# Mutating an antibody Fv against a conjugal transfer protein

Target, conjugal transfer protein: MNETVWLRCPVCGNKTRLKVRHDTELINFPLYCPKCKQETLINVKKTNLSVIKANTQIQKENIEL

Starting Fv, numbered sequentially along each chain: VH: EVQLVESGGGLVQPKGSLKLSCATSGFTFSDYVMHWVRQAPGKDLEWVARILIKSLNYATYYAASVKDRITISRDDSQSMLYLEMNSLRSEDTAMYYCVRGGSLFDPNVLEFWGQGTTLTVSS VL: EIQMTQTTSSLSASLGDRVTISCRASQDVDDMLNWYQQQPDGAVKLLIYYAENLESGVPSRFSGSGSGTDYSLTITNLEQEDIATYFCQQSYTEPLTFGGGTKLEIK

The predicted pose of the binder on its target:
Amino acid sequence: MNETVWLRCPVCGNKTRLKVRHDTELINFPLYCPKCKQETLINVKKTNLSVIKANTQIQKENIEL
Amino acid sequence: EVQLVESGGGLVQPKGSLKLSCATSGFTFSDYVMHWVRQAPGKDLEWVARILIKSLNYATYYAASVKDRITISRDDSQSMLYLEMNSLRSEDTAMYYCVRGGSLFDPNVLEFWGQGTTLTVSS
Amino acid sequence: EIQMTQTTSSLSASLGDRVTISCRASQDVDDMLNWYQQQPDGAVKLLIYYAENLESGVPSRFSGSGSGTDYSLTITNLEQEDIATYFCQQSYTEPLTFGGGTKLEIK
């Protein structure tokens, strides 16, 4: 069956262009949301998401690229 | 057990002000996006505002109908959500619900709702 | 802003029935469509999130389906406790918006 799920943006909940498995681990991953154009630094372990960094300046700089 | 208890509703005069509170327990409040949703008597549910978590700079978002009159805020140390409303109008008469968003994968899924508190703006 | 339409404002059914409640979005909401139950006393709970996912603790007789602009909530084996108003809500873009509700009554 479906072993992957869409990784969603922690700001707006929209799908990103990434899928994760139940055993996928992301460490200090800069997640970009194409919908809201925010970048967040995240960890994912066993489908649990946490947001590590709240640096708005990094998000604004990356969005302007 | 997740609990959300709204308070601070009541009867107010037009152009008045009111601050609603939501006391929360049974979960780590600081980990969740929080919302206010309202429902006027006999009308649809209307989303009012949301506030993000500390690592997302407590960013706030408002419905256009209430922007500039309403302020959402939170106190993570006391596990409290607030809604401050100014320049009240009759159309602000409604039941106001405190709502917890889902996990950080689901910030705009309205997972747990309080029982609501009623605001009545007299004519 | 995305308009959510529930064309059936009230619905009567018998205990044990299967009922289907429809919801239409004014544009594609990418399956970001949630269903809520509002009891007569005003209490609200989440039933279904992202079109088809059953919330923890919700009976399996509730199910959701649809994609794009057209979505449905199905309740099988209707029970007395299912007397409520059912709302859809899109979480695709701000402002978050709700349908007008479908009131379910037992005849």
């Amino acid at each position: 069956m479906n072993e992957t799920v869409w990784l969603r943006c922690p700001v707006c909940g929209n799908k990103t262009r990434l899928k994760v498995r139940h055993d996928t681990e992301l460490i200090n991953f800069p997640l970009y949301c194409p919908k809201c154009k925010q970048e967040t630094l995240i960890n994912v372990k066993k489908t649990n998401l946490s947001v590590i960094k709240a640096n708005t300046q990094i998000q604004k700089e990356n969005i302007e690229l | 057990e997740v609990q959300l208890v709204e308070s601070g509703g009541g009867l107010v005069q037009p152009k008045g002000s009111l601050k609603l509170s939501c006391a929360t327990s049974g979960f780590t409040f600081s980990d969740y996006v929080m919302h206010w949703v309202r429902q006027a008597p006999g009308k649809d549910l209307e989303w009012v505002a949301r506030i993000l978590i500390k690592s997302l700079n407590y960013a706030t978002y408002y419905a256009a109908s209430v922007k500039d009159r309403i302020t959402i805020s939170r106190d993570d140390s006391q596990s409290m959500l607030y809604l401050e409303m100014n320049s009240l109008r009759s159309e602000d008469t409604a039941m106001y619900y405190c709502v917890r968003g889902g996990s950080l994968f689901d910030p705009n899924v309205l997972e747990f709702w309080g029982q609501g508190t009623t605001l009545t703006v007299s004519s | 802003e995305i308009q959510m339409t529930q064309t059936t404002s009230s619905l009567s059914a018998s205990l044990g029935d299967r009922v289907t409640i429809s919801c239409r979005a004014s544009q594609d909401v990418d399956d970001m469509l949630n269903w809520y139950q509002q009891q007569p006393d005003g209490a609200v709970k989440l039933l279904i999130y992202y079109a088809e996912n059953l919330e923890s603790g919700v009976p399996s007789r509730f199910s959701g389906s649809g994609s794009g602009t057209d979505y449905s909530l199905t309740i099988t084996n209707l029970e007395q406790e299912d007397i409520a108003t059912y709302f859809c809500q899109q979480s695709y873009t701000e402002p978050l918006t709700f349908g007008g509700g479908t009131k379910l009554e037992i005849k």

All structures and outcomes described here were computed, and none was measured in an experiment.

Round 1. Heavy L52Y and S55T together were predicted to weaken binding sharply. In CDR-H2 of the starting design, L52 only grazed target V11, while heavy S55 lay against target V51 and shared a backbone hydrogen bond with target A54. The variant could not be placed reliably, and neither mutation could be blamed alone. The starting design remained the parent.

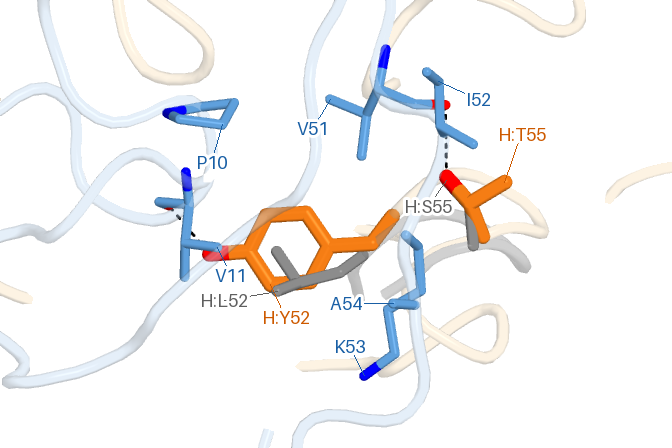
Heavy L52Y and S55T near target V11, V51 and A54, with old side chains gray, new ones orange and target residues blue. Here and below, any dashes link polar atoms that lie close in one sampled model; the text counts only contacts that most of the models share.

Round 2. With heavy L104T and F105Q in CDR-H3, predicted affinity rose. The leucine had touched target L49, and the phenylalanine target L7, V44, T47 and L49. Threonine kept the L49 contact and hydrogen-bonded to its backbone, while glutamine bonded to the backbone of target R8 and T47 and rested against R8 and L49. Exposed backbone here appeared to suit polar partners, although the two mutations were not tested separately. Heavy framework residues Y61, Y62 and K67 also gained contact with target N62, while heavy R50 and N108 lost their bonds to target V11 and C12. Both mutations were carried forward.

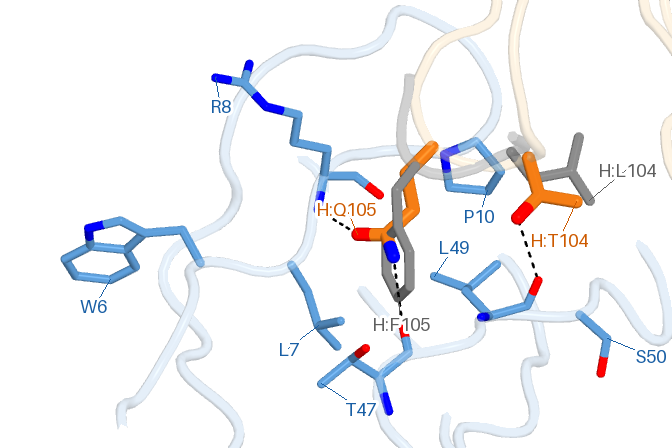
Heavy L104T and F105Q with target L7, R8, T47 and L49.

Round 3. Heavy L56N made predicted affinity fall steeply. This CDR-H2 leucine had sat against target P10, V11 and V51, a nonpolar patch. No dependable pose emerged for the variant, plausibly because an amide is costly to bury among such side chains.

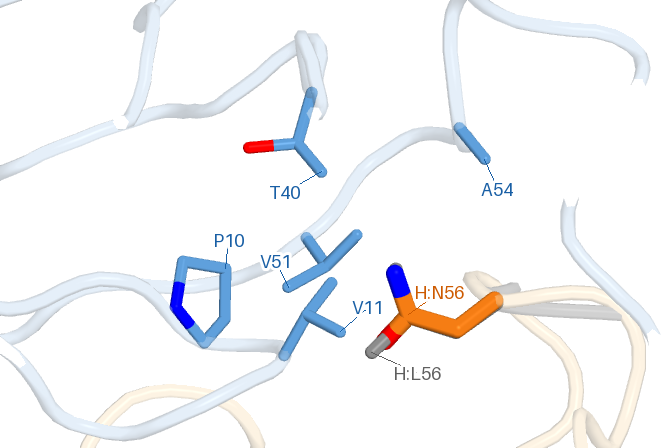
Heavy L56N overlaid on the parent's pose, beside target P10, V11 and V51.

Round 4. Heavy T104E was predicted to weaken binding greatly. Threonine had both touched target L49 and bonded to its backbone, whereas the variant had no trustworthy placement. Glutamate is longer, charged and unable to donate a side-chain hydrogen bond, any of which could have mattered.

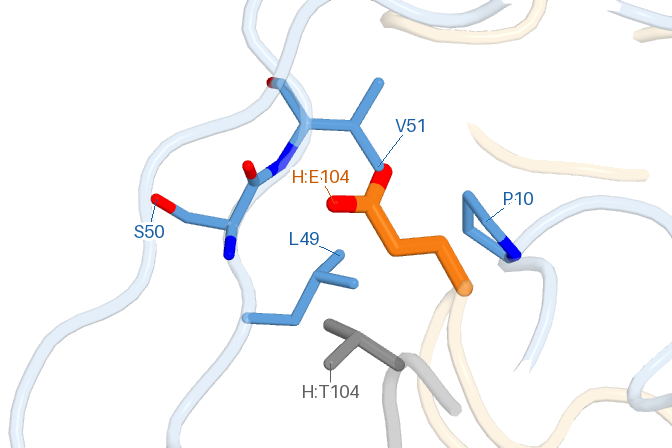
Heavy T104E on the parent's pose, near target L49, S50 and V51.

Round 5. After heavy S55K, predicted affinity fell far below the parent's. Serine had contacted target V51, hydrogen-bonded to its backbone and paired main chains with target A54. The variant's pose was uncertain, but a long lysine seemed unlikely to reproduce that close fit against the strand.

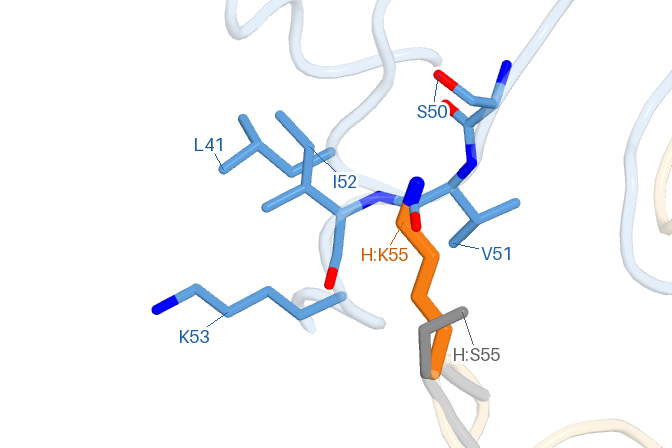
Heavy S55K on the parent's pose, alongside target V51, I52 and K53.

Round 6. Heavy S55I with light T93W lowered predicted affinity. Isoleucine touched target V51 and I52 but lacked both hydrogen bonds seen with serine. In CDR-L3, tryptophan leaned on target K35, to which threonine had hydrogen-bonded. The heavy framework also let go of target N62, although heavy R50 and N108 regained their bonds. Trading hydrogen bonds for bulk may have hurt at either mutated site.

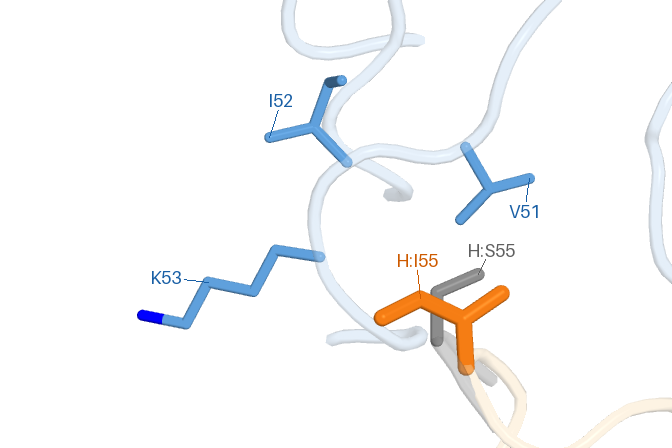
Heavy S55I with target V51, I52 and K53.

Round 7. Heavy L56F brought a large fall in predicted affinity. Leucine's fit against target P10, V11 and V51 gave way to an unresolved pose. Since phenylalanine is also nonpolar, size or shape probably mattered as well as hydrophobicity.

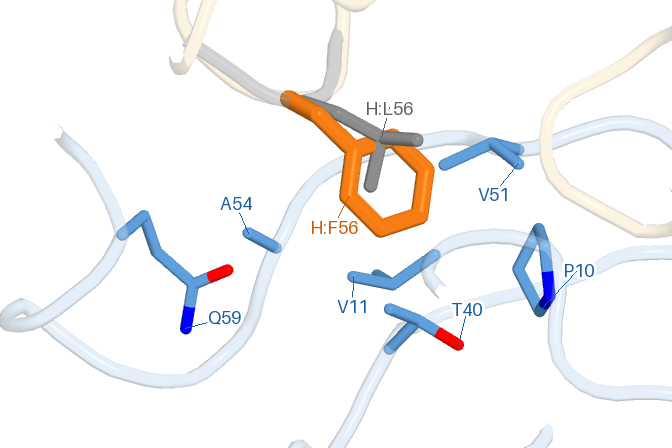
Heavy L56F superimposed on the parent's pose, by target P10, V11 and V51.

Round 8. The pair heavy T104H and P107V was predicted to weaken binding markedly. Histidine touched target L49 and S50, and its hydrogen bond went to the backbone of target V51 instead of L49. Valine met target P10, whereas proline had lain over target C12 and G13. Heavy L56 also lost target V11, and heavy Q105 its bond to target T47, suggesting that the pair had disturbed the surrounding fit.

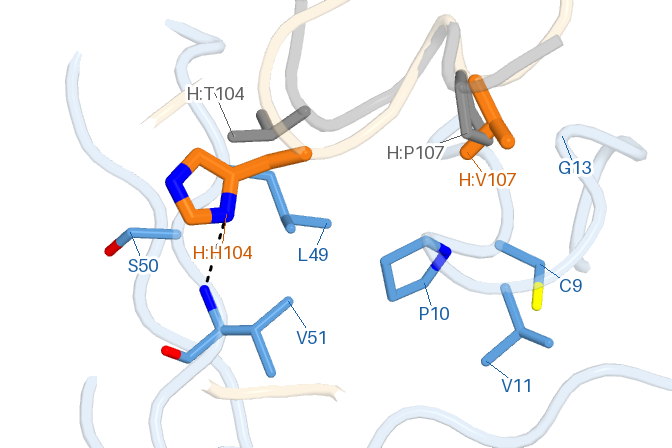
Heavy T104H and P107V with target P10, G13, L49, S50 and V51.

Round 9. Predicted affinity dropped steeply with heavy T104Y and P107F. Two compact CDR-H3 residues, one on target L49 and the other on target C12 and G13, became aromatic, and no convincing complex was modelled. Crowding at either position was a possible cause.

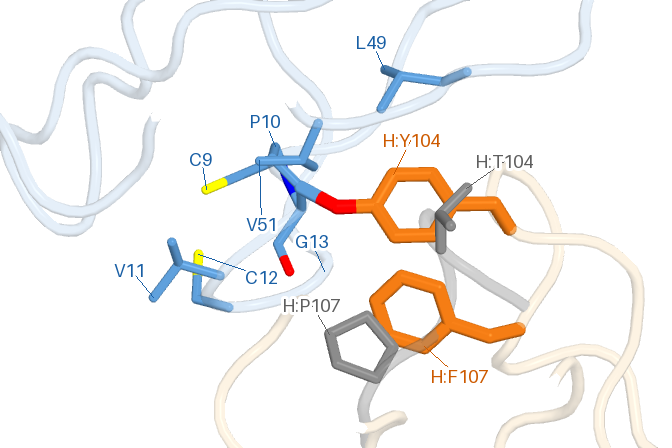
Heavy T104Y and P107F near target C12, G13 and L49.

Round 10. Heavy P107W alone was predicted to weaken binding severely. Proline had fitted against target C12 and G13, where glycine allows a close approach. The variant found no reliable pose, perhaps because tryptophan added bulk and removed proline's constraint on the loop.

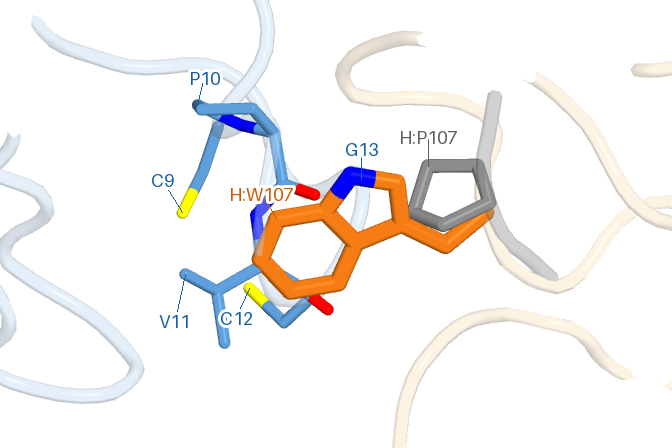
Heavy P107W on the parent's pose, beside target C9 through G13.

Round 11. Heavy G101A was predicted to strengthen binding. Neither residue at this CDR-H3 position made a lasting contact with the target, but heavy N108 recovered its hydrogen bond to the backbone of target C12. Alanine is less flexible than glycine and may have steadied the loop. The mutation joined the parent.

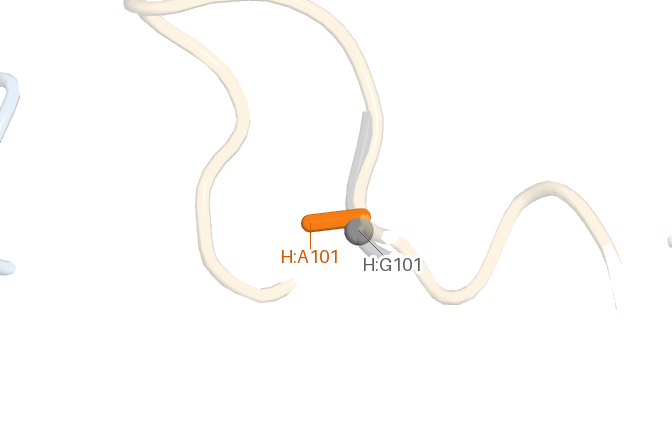
Heavy G101A, with no target residue near enough to draw.

Round 12. With heavy P107R, predicted affinity fell sharply. A long, charged side chain replaced the ring on target C12 and G13, and the variant's placement was unclear. As with tryptophan, losing proline's compactness or rigidity offered a likely explanation.

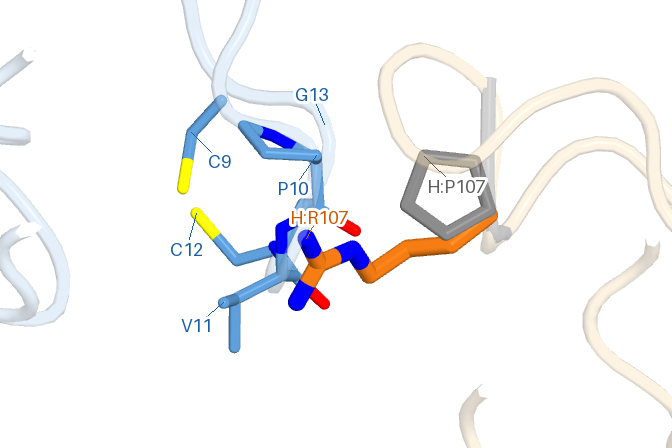
Heavy P107R overlaid on the parent's pose, near target C12 and G13.

Round 13. Heavy R50N was predicted to weaken binding substantially. In the current parent, this CDR-H2 arginine again hydrogen-bonded to the backbone of target V11. Asparagine was probably too short to reach, though there was no dependable pose to confirm it.

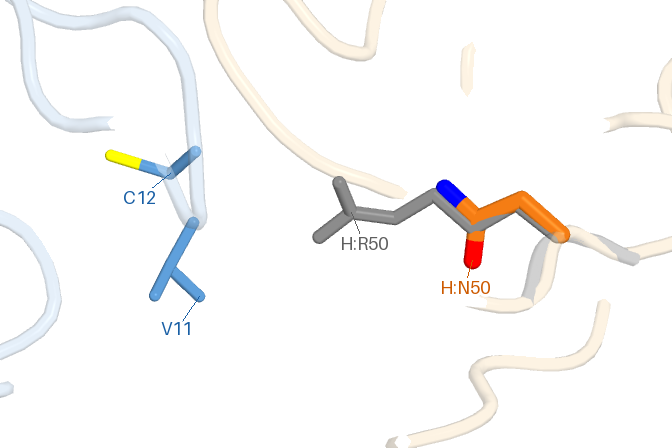
Heavy R50N on the parent's pose, with target V11 and C12.

Round 14. Light E94N raised predicted affinity. The CDR-L3 glutamate had made no consistent contact, whereas asparagine settled against target E64, and heavy K67 gained contact with target I63. Removing a negative charge near E64 plausibly relieved repulsion. This variant became the parent.

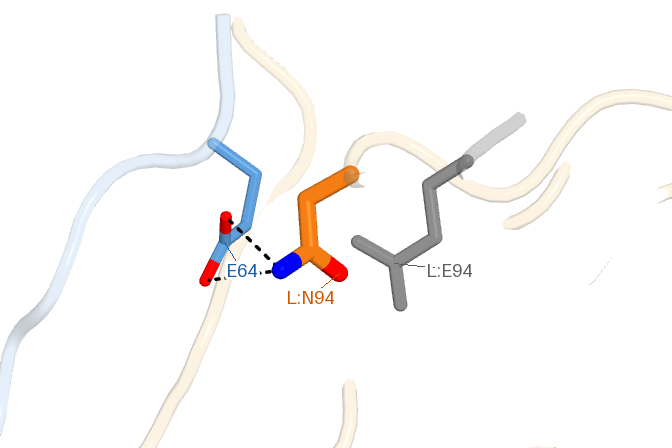
Light E94N beside target E64.

Round 15. Heavy L56F, tried on the newer parent, again cut predicted affinity sharply. Phenylalanine kept leucine's contacts with target P10, V11, V51 and I58 and added T40 and A54, but heavy S55 lost its bond to the backbone of target V51. The larger ring may have gained contact at the expense of its neighbor's fit.

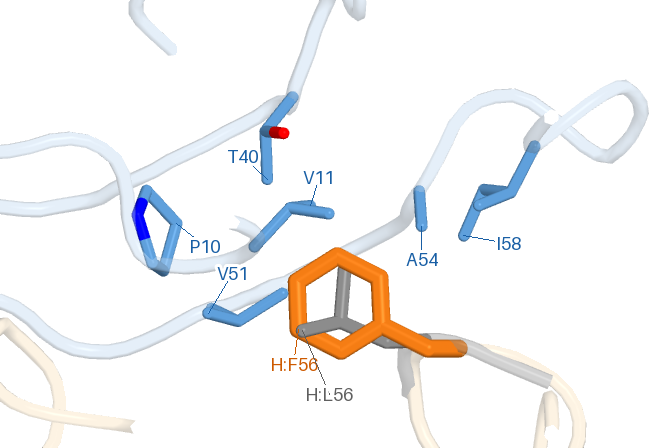
Heavy L56F among target P10, V11, T40, V51, A54 and I58.

Round 16. Heavy N108E was predicted to weaken binding greatly. Glutamate still touched target C12 but did not make asparagine's hydrogen bond to its backbone, consistent with the need for a donor there. Heavy A59 and K67 also lost contact with target I58 and I63, respectively.

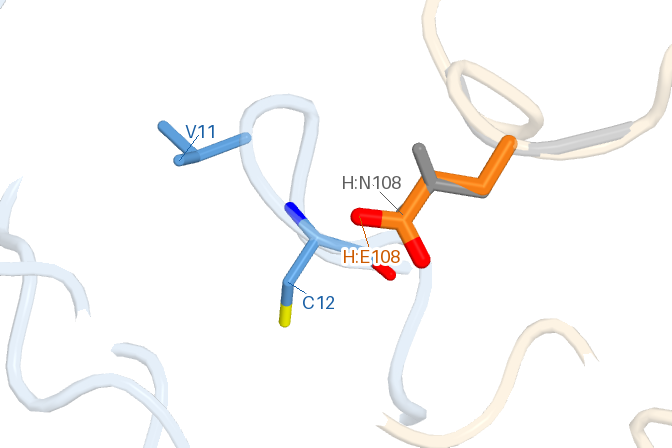
Heavy N108E next to target V11 and C12.

Round 17. Predicted affinity plunged with heavy L56E. Leucine had been set among target P10, V11, V51 and I58, and the variant could not be positioned with confidence. Burying a charge in that nonpolar patch was probably too costly.

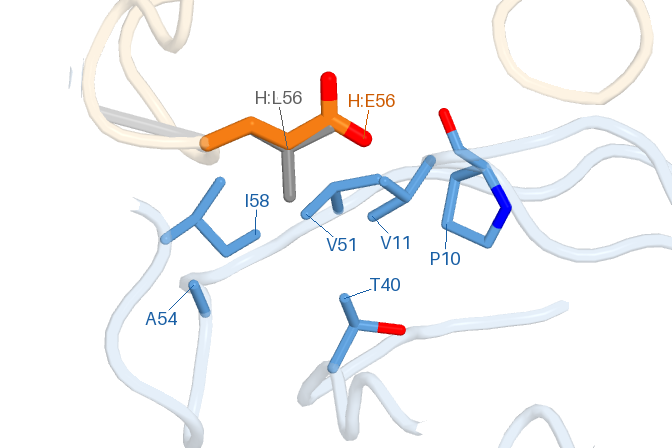
Heavy L56E on the parent's pose, near target P10, V11, V51 and I58.

Round 18. Light N94A was predicted to weaken binding by a wide margin. Alanine lost asparagine's contact with target E64, and heavy K67 lost target I63. Hydrogen bonds gained by heavy R50 and Y62 did not compensate. Since alanine is also uncharged, asparagine's benefit apparently went beyond removing a charge and involved the amide side chain itself.

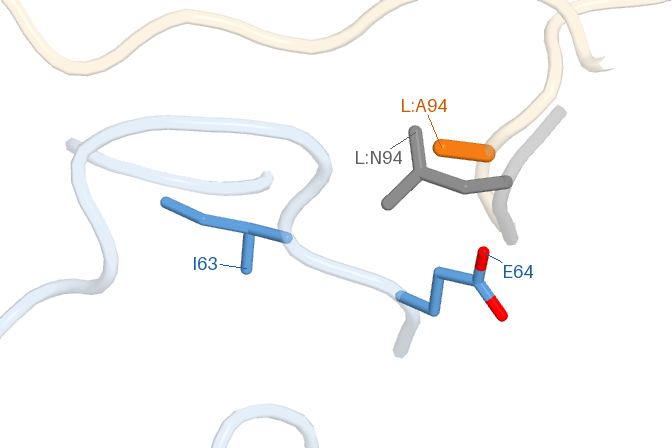
Light N94A with target I63 and E64.

The best design came from round 14 and carried heavy G101A, L104T and F105Q with light E94N. Its interface was modelled with confidence, and its predicted affinity was far above that of the starting Fv.

Final sequence: VH: EVQLVESGGGLVQPKGSLKLSCATSGFTFSDYVMHWVRQAPGKDLEWVARILIKSLNYATYYAASVKDRITISRDDSQSMLYLEMNSLRSEDTAMYYCVRAGSTQDPNVLEFWGQGTTLTVSS VL: EIQMTQTTSSLSASLGDRVTISCRASQDVDDMLNWYQQQPDGAVKLLIYYAENLESGVPSRFSGSGSGTDYSLTITNLEQEDIATYFCQQSYTNPLTFGGGTKLEIK

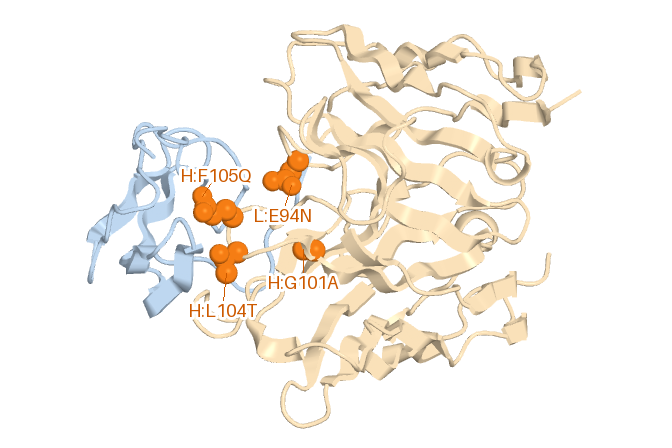
The whole final complex, with the target pale blue, the binder pale orange and side chains that differ from the start as orange spheres.

Overall, the predictions favored neutral polar side chains that hydrogen-bonded to the target's backbone: heavy S55 to target V51, heavy T104 to target L49, heavy Q105 to target R8 and T47, and heavy N108 to target C12. They also favored leucine at heavy 56 on the nonpolar patch of target P10, V11, V51 and I58, proline at heavy 107 over target C12 and G13, and the long arginine at heavy 50. Alanine was preferred to glycine at heavy 101, away from direct contact. Near the target's C-terminus, asparagine at light 94 suited target E64, while heavy T60 and Y62 paired with the backbone of target K60 and N62.

The changes to avoid, by these predictions, were polar or aromatic replacements at heavy 56, larger side chains at heavy 55 and 104, loss of proline at heavy 107, alanine at light 94, and glutamate at heavy 56, 104 or 108 or light 94.